# Interface chemistry of a minibinder for a GNAT family N-acetyltransferase

The target is a GNAT family N-acetyltransferase from Alphaproteobacteria.

Target sequence: MFTFEPATVEDFDRLLQLRLRCMRESLERIGRFDEWRAYDRFRNSYRPHYTRLIMQPQGELAGCVAMGPADGDLRLEHFYIAPEQQGKGLGSAVLRQLLAEADAAALPIRLSVLQQSDAGRFYARHGFMQTGEDEWDVYYVRAPQAGGQPMEKQLR

Starting minibinder: MSERDRERARALIRRLLALYREAKELPLSDAARMEEVREEFYRVYDEVYELVEGSGDERLEGALDRMEDFGLIEIEERAAEIEEAARR

Co-folded model of the target and the binder:
């Protein structure tokens, strides 16, 4: 169970810390990836207008996701689930709701992932089709569906 | 950003992908090699960052984004799997 809340400019630090929690042991142990680099990178890419907080019933921040218009379609990016909330189907539940929104709008969703990323398999299971790749990115598109249910059995 | 710098950044990004792929393919028993791969990955990542951040090159800045959003996280996930296996 989760709800979306729109992000604001005041959520920047909270979401930066969510991102860093996904890498926290690495940062602390190695000391090579500092918070100022993470801050600069995230500040340059943060778009609160298209970012939503993923909230648990008790008000706990469980993740975030950005999805908004790009070149006539929807662009999905910055989809994070807090480490303590992973492995519980939350990511799939959130994605299914985003797919339903795209279906209602009759818009495709586009995204890209790193070559060889486990995320590609996750998106493919939810009806995203690879449309191309280059030396470091794989590109996916999910076409809107009438009636709003993902096609579970196409993904192998 | 000069064309020479672009070519260097591309070469380093290819190196990052190779290290990332090795990290994901390492056996659960190979903690020593995992640590070497992580150290080299972060060293190369630092150099890519210095060349690319703020350059205005959307392709290269995008590659840096994907390395952060997927590469860093998945390398750390694999390292954690290897560390857990070593405790057993």
């Amino acid at each position: 169970m989760f709800t979306f809340e729109p992000a604001t400019v005041e959520d920047f630090d909270r979401l930066l810390q969510l991102r860093l929690r996904c890498m926290r042991e690495s940062l602390e142990r190695i000391g090579r990836f500092d918070e100022w680099r993470a801050y600069d990178r995230f500040r340059n890419s943060y778009r609160p207008h298209y970012t939503r907080l993923i909230m648990q019933p008790q008000g706990e921040l469980a993740g975030c996701v950005a999805m908004g218009p790009a070149d006539g379609d929807l662009r999905l990016e910055h989809f994070y689930i807090a480490p303590e909330q992973q492995g519980k189907g939350l990511g799939s539940a959130v994605l299914r709701q985003l797919l339903a929104e795209a279906d209602a709008a009759a818009l495709p969703i586009r995204l890209s992932v790193l070559q060889q990323s486990d995320a590609g398999r996750f998106y493919a299971r939810h009806g995203f089709m690879q449309t191309g790749e280059d030396e470091w990115d794989v590109y996916y598109v999910r076409a809107p569906q009438a009636g709003g249910q993902p096609m579970e059995k196409q993904l192998r | 950003m000069s064309e020479r710098d672009r070519e260097r950044a591309r070469a380093l990004i290819r190196r990052l992908l190779a290290l990332y792929r090795e990290a994901k393919e390492l056996p659960l028993s190979d903690a020593a090699r995992m640590e070497e791969v992580r150290e080299e990955f972060y060293r190369v990542y630092d150099e890519v960052y210095e060349l690319v951040e703020g350059s205005g090159d959307e392709r290269l800045e995008g590659a840096l984004d994907r390395m952060e959003d997927f590469g860093l996280i998945e390398i750390e996930e694999r390292a954690a799997e290897i560390e857990e296996a070593a405790r057993r």

All structures and binding outcomes described here are computational predictions, and none has been measured.

## The third helix and its neighbours

In round 1, the Y20V+F70E+E76D variant is predicted to bind the target far more tightly than the starting design, and it becomes the working design. On the binder's third helix, Phe70 lies against target Val113, Leu114, Ser117 and Ala119. Glu70 still touches the first two and adds hydrogen bonds to the Leu114 backbone and to Ser117, polar groups that a phenyl ring cannot satisfy. Further along, Asp76 keeps the hydrogen bond to target Ser26 and gains a salt bridge with Arg29, which parts from binder Glu35. On the first helix, Val20 gives up the tyrosine's hydrogen bonds but still touches target Gln116. The new polar contacts plausibly explain the gain, although no replacement is tested alone.

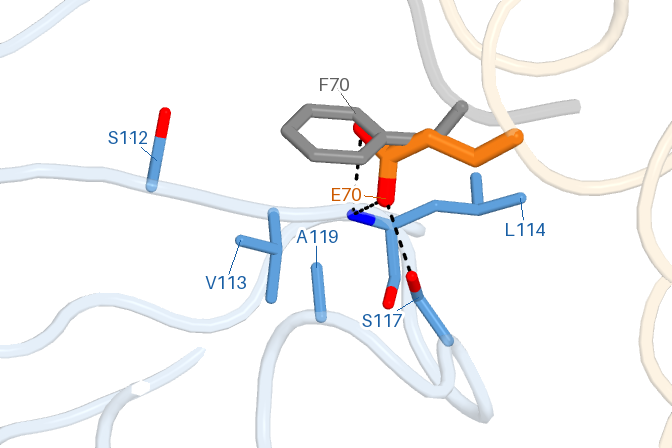
F70E beside target Val113, Leu114 and Ser117, with the old side chain gray, the new one orange and target residues blue. Each close-up shows one of several predicted models, with close polar atoms joined by dashes; the discussion ignores those that don't recur across predictions.

According to the prediction for round 2, M67L+E68D+E70L makes the binder much worse at holding the target, so the working design stands. Two of these third-helix replacements preserve their main contacts: Leu67 rests on target Leu114 as methionine does, and Asp68 keeps the salt bridges to target Arg37 and Arg41, though it no longer reaches Leu27. Leu70, however, cannot make the glutamate's hydrogen bonds and only grazes target Leu114, which makes it the likeliest cause.

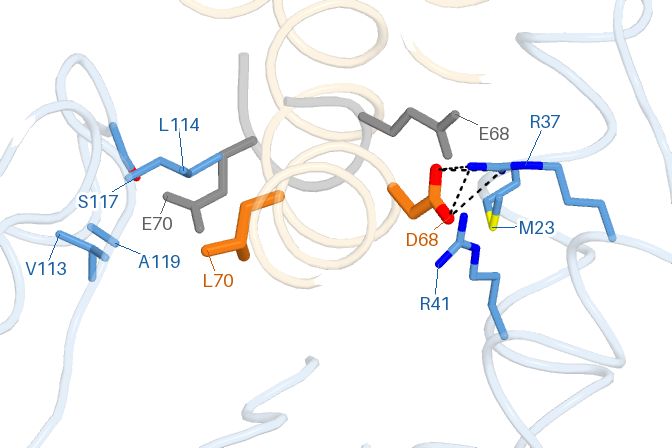
E68D+E70L, with target Arg37, Arg41, Leu114 and Ser117.

The computed outcome of D46K+A63M+L64E in round 3 is a large loss of binding, and the variant is set aside. It cannot be placed reliably on the target, so only the old contacts offer clues. Asp46, on the binder's second helix, pairs with target Arg32, which a lysine would be expected to repel. On the third helix, Ala63 sits against target Trp136, where methionine may not fit, while Leu64 merely brushes target Arg37.

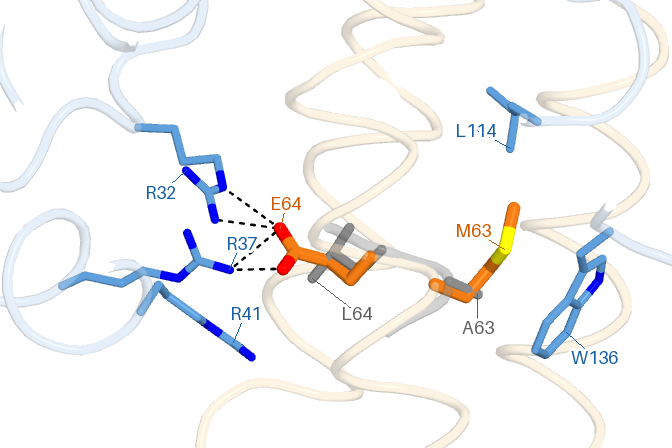
A63M+L64E, with target Arg37, Arg41, Leu114 and Trp136.

In round 4, the model indicates that R21K+E53M+A63F greatly weakens the interface, and nothing is carried forward. Binder Lys21 retains the first helix's contact with target Gln116. Met53, in the loop before the third helix, still touches target Arg37 but has no charge to sustain the salt bridge. Phe63 reaches target Leu114 as well as Trp136, while nearby binder Arg66 loses its hydrogen bonds to target Ser112. The larger ring may shift the helix, gaining surface contact at the expense of polar bonds.

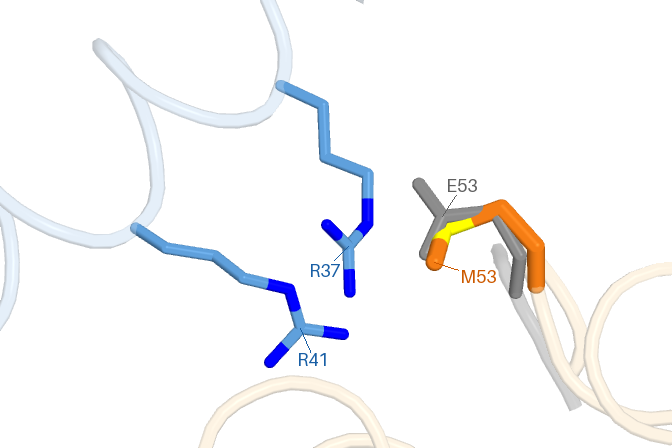
E53M beside target Arg37 and Arg41.

Carrying K24R+E70Q+E74Y, the modelled complex of round 5 appears less stable than that of the working design, which is retained. Binder Gln70 keeps the hydrogen bonds to target Leu114 and Ser117. Arg24, on the first helix, engages target Gln116 more closely but loses the lysine's salt bridge to Asp118. Binder Tyr74 leans on that same aspartate without the glutamate's hydrogen bonds to its backbone and to Ser117. A thinner polar network along this target loop may account for the decline.

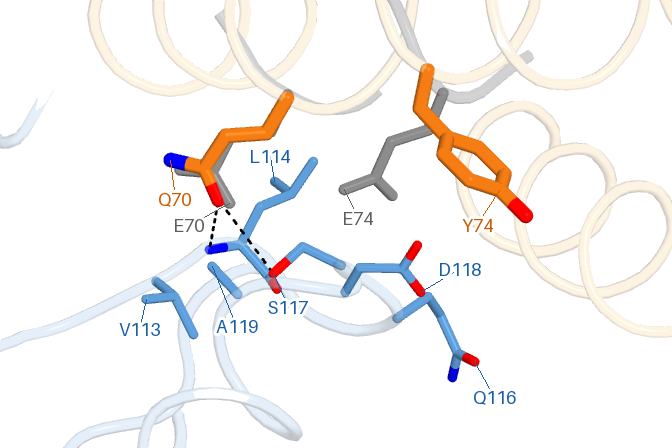
E70Q+E74Y, with target Leu114, Gln116, Ser117 and Asp118.

When E68D+L72F+D76E is introduced in round 6, the predicted complex is much weaker, and the variant is dropped. All three sites lie on the binder's third helix. Asp68 keeps target Arg37 but loses Arg41, Phe72 loses the leucine's contact with target Ile30, and Glu76 keeps its salt bridge to target Arg29 without the hydrogen bond to Ser26. That serine bonds to binder Tyr42 instead, and binder Glu70 loses its bond to target Ser117. Such scattered changes suggest that the helix sits differently.

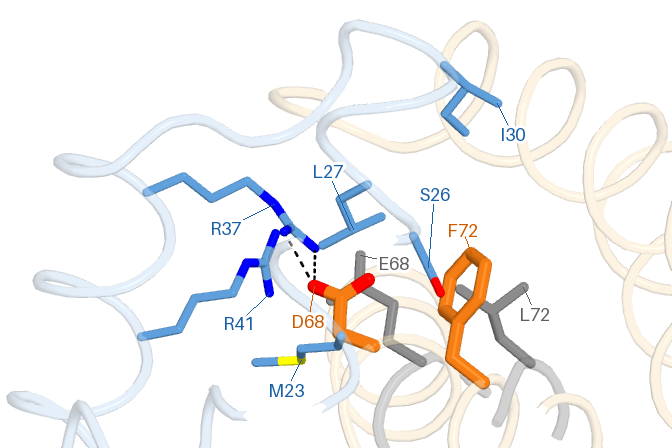
E68D+L72F, with target Ser26, Leu27, Ile30, Arg37 and Arg41.

## The surface around target Leu114 and Trp136

In round 7, the L17K+E53Q+E70D variant is expected to bind far less tightly than the working design and is discarded. No dependable bound arrangement emerges. Leu17, on the binder's first helix, covers target Leu114, Gln115 and Trp136, so lysine would bring a charge into a largely nonpolar patch. Binder Gln53 cannot form the salt bridge to target Arg37, and Asp70 may be too short for the glutamate's hydrogen bonds. Any of these could contribute.

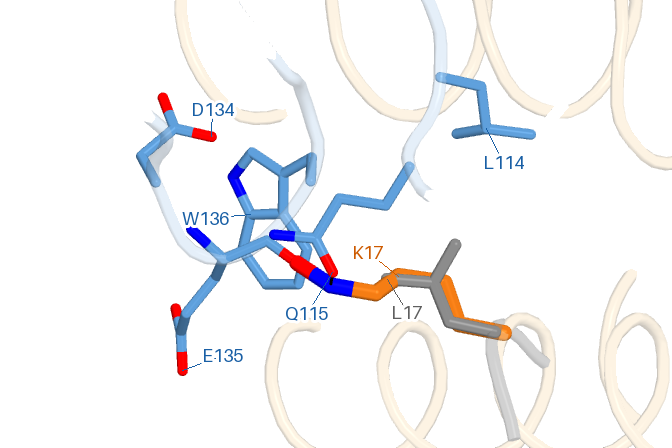
L17K beside target Leu114, Gln115 and Trp136.

By the prediction for round 8, R59E+E70F leaves the binder much worse at holding the target, and the working design is unchanged. Arg59, early in the binder's third helix, pairs with target Asp134 and lies on Trp136. Glu59 hydrogen-bonds to the tryptophan but forfeits the salt bridge and places a negative charge near target Glu135. Binder Phe70 touches target Leu114 without any hydrogen bond. Both replacements plausibly carry a cost.

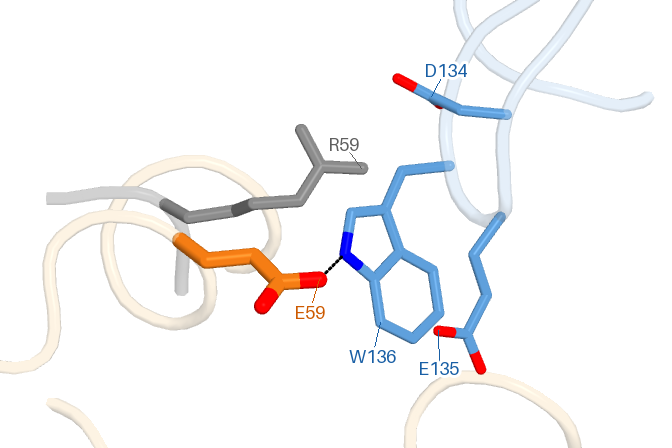
R59E beside target Asp134, Glu135 and Trp136.

## The target's basic face and the binder's periphery

The predicted outcome of R6S+L64M+E68N in round 9 is a gain in binding, and this variant becomes the working design. Binder position 6 has no persistent target contact before or after, and Met64, like leucine, only skims target Arg37. Asn68 surrenders the salt bridges to target Arg37 and Arg41 for light contacts, so those bridges appear dispensable. On the second helix, Tyr45 gains contact with target Arg32 and Tyr49 a hydrogen bond to target Asp34. This resettling may help, but the contacts at the replaced sites do not explain the gain.

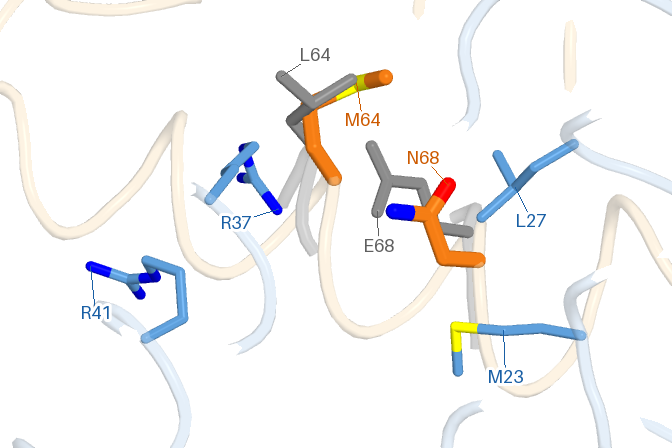
L64M+E68N, with target Met23, Leu27, Arg37 and Arg41.

For round 10, the model indicates that V44A+I82V leaves the interface about as strong as before, and the replacements are not adopted. These sites, on the binder's second and third helices, have no lasting target contact in either form, which probably explains why trimming them matters little.

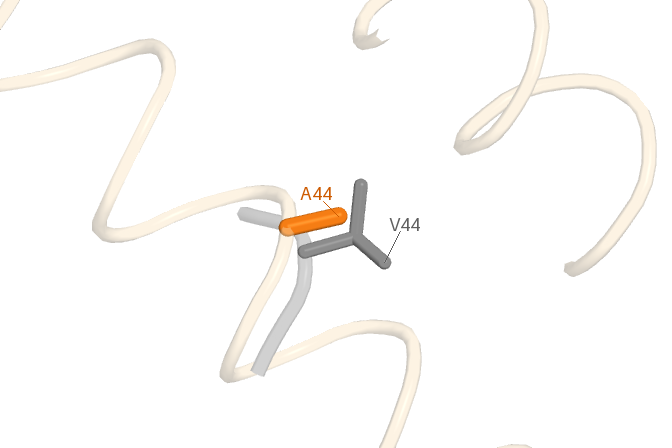
V44A, with no target residue near enough to be drawn.

With E50D+G71A in round 11, the computed complex appears about as stable as that of the working design, which stays in place. On the second helix, the shorter Asp50 loses some packing against target Arg32 but preserves the salt bridge, suggesting that charge matters more here than length. On the third, Ala71 makes only glancing contact with target Leu114, as glycine does.

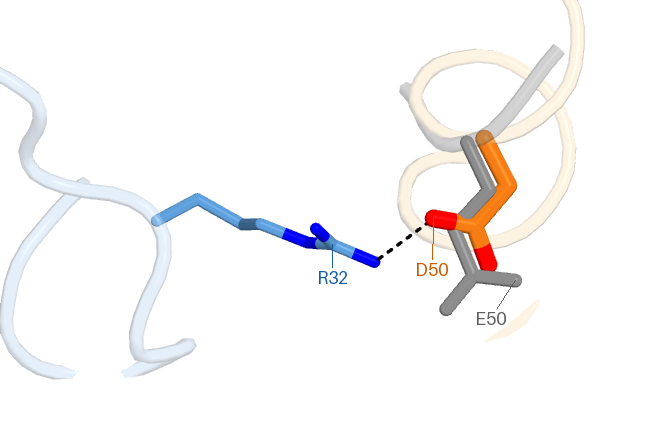
E50D beside target Arg32.

Once E50I+D65M+E70A is introduced in round 12, the complex is predicted to be far weaker, and the variant is rejected. Its position on the target is uncertain, but the acids it removes all have partners in the working design. Glu50 pairs with target Arg32, Asp65 with target Arg37 and Arg41, and Glu70 bonds to target Ser117 and the Leu114 backbone. Nonpolar side chains can reproduce none of these bonds, which probably underlies the loss.

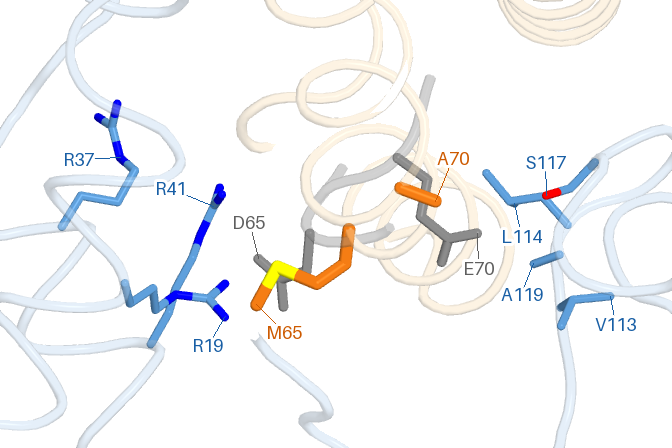
D65M+E70A, with target Arg37, Arg41, Leu114 and Ser117.

## The target's acidic loop and adjoining strands

In round 13, the L17N+R59K+A63I variant is predicted to bind much less tightly than the working design and is not kept. The model finds no trustworthy placement for it. All three original binder residues touch target Trp136, and Arg59 also pairs with target Asp134, Glu135 and Asp137. Asparagine offers less nonpolar surface, lysine lacks arginine's flat guanidinium group, and isoleucine may crowd the tryptophan. Their effects cannot be separated.

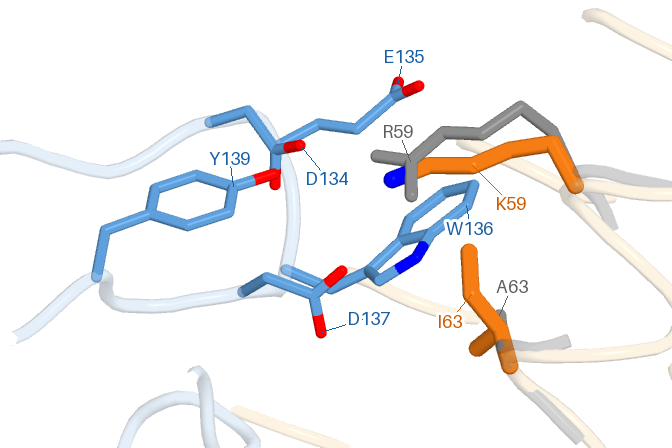
R59K+A63I laid onto the earlier design's pose, with target Asp134, Glu135, Trp136 and Asp137.

According to the calculation for round 14, R59E+M64L makes the binder far worse at holding the target, and the working design is retained. Here too the bound geometry is unresolved. Leu64 merely restores a binder residue tolerated in earlier designs, at the fringe of target Arg37. Suspicion therefore falls on Glu59, which, as in round 8, would set an acid against the target's acidic loop.

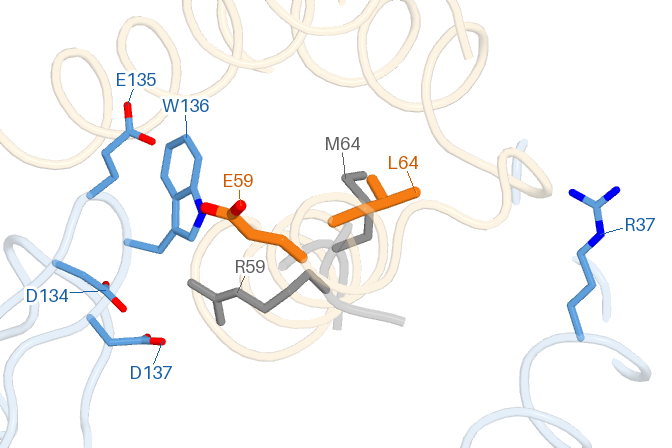
R59E+M64L, with target Arg37, Asp134, Glu135, Trp136 and Asp137.

The modelled outcome of V48F+G71A in round 15 is a gain in binding, and both replacements enter the working design. Position 48, on the binder's second helix, has no sustained target contact as either residue, and Ala71 still only brushes target Leu114. Elsewhere, binder Glu61 gains a salt bridge with target Arg37, and binder Met64 settles against the same arginine. Phe48 may alter the binder's internal packing, and alanine generally favors a helix more than glycine does. Since G71A brings no net gain alongside E50D, Phe48 or the combination may be responsible, apparently indirectly.

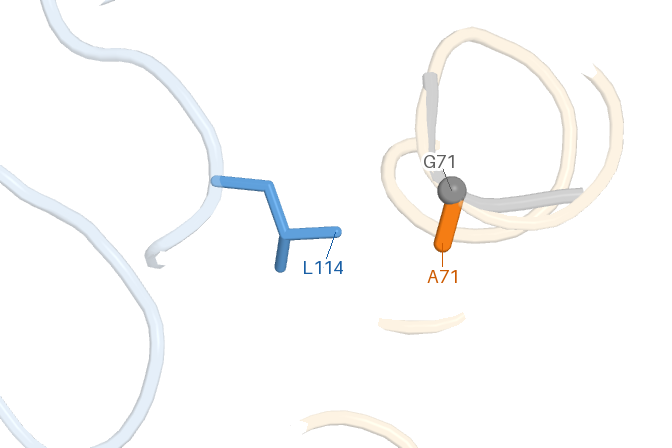
G71A beside target Leu114.

## The interface as a whole

The best design is that of round 15, which carries R6S+Y20V+V48F+L64M+E68N+F70E+G71A+E76D. Its interface is confidently modelled, and it is predicted to bind far better than the starting design.

Final sequence: MSERDSERARALIRRLLALVREAKELPLSDAARMEEVREEFYRVYDEFYELVEGSGDERLEGAMDRMNDEALIEIDERAAEIEEAARR

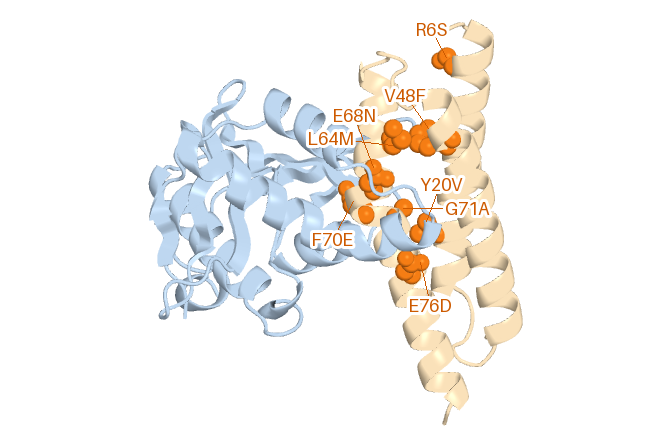
The whole final complex, with the target pale blue, the binder pale orange and side chains that differ from the start as orange spheres.

The predictions favor a binder that covers target Leu114 and Trp136 with well-fitted nonpolar side chains, notably leucine at position 17 and a small alanine at 63. Beside this patch they favor hydrogen bonds, from binder Glu70 and Glu74 to the target stretch between Leu114 and Asp118, and from binder Arg66 to target Ser112. Every variant that replaces Glu70 fares worse, and the mildest loss comes with glutamine, which preserves its hydrogen bonds.

Charge is best matched locally. Binder Arg59 faces the target's acidic loop and Lys24 meets target Asp118, while acids at binder positions 46, 50, 61, 65 and 76 meet target Arg29, Arg32, Arg37 and Arg41. Binder Leu72 covers target Leu27 and Ile30, and nearby position 68 need not be charged.

The predictions disfavor an acid at binder position 59, a polar residue at 17, added bulk at 63 and a nonpolar residue at 70. Because every round combines replacements, each of these preferences remains an inference from recurring patterns.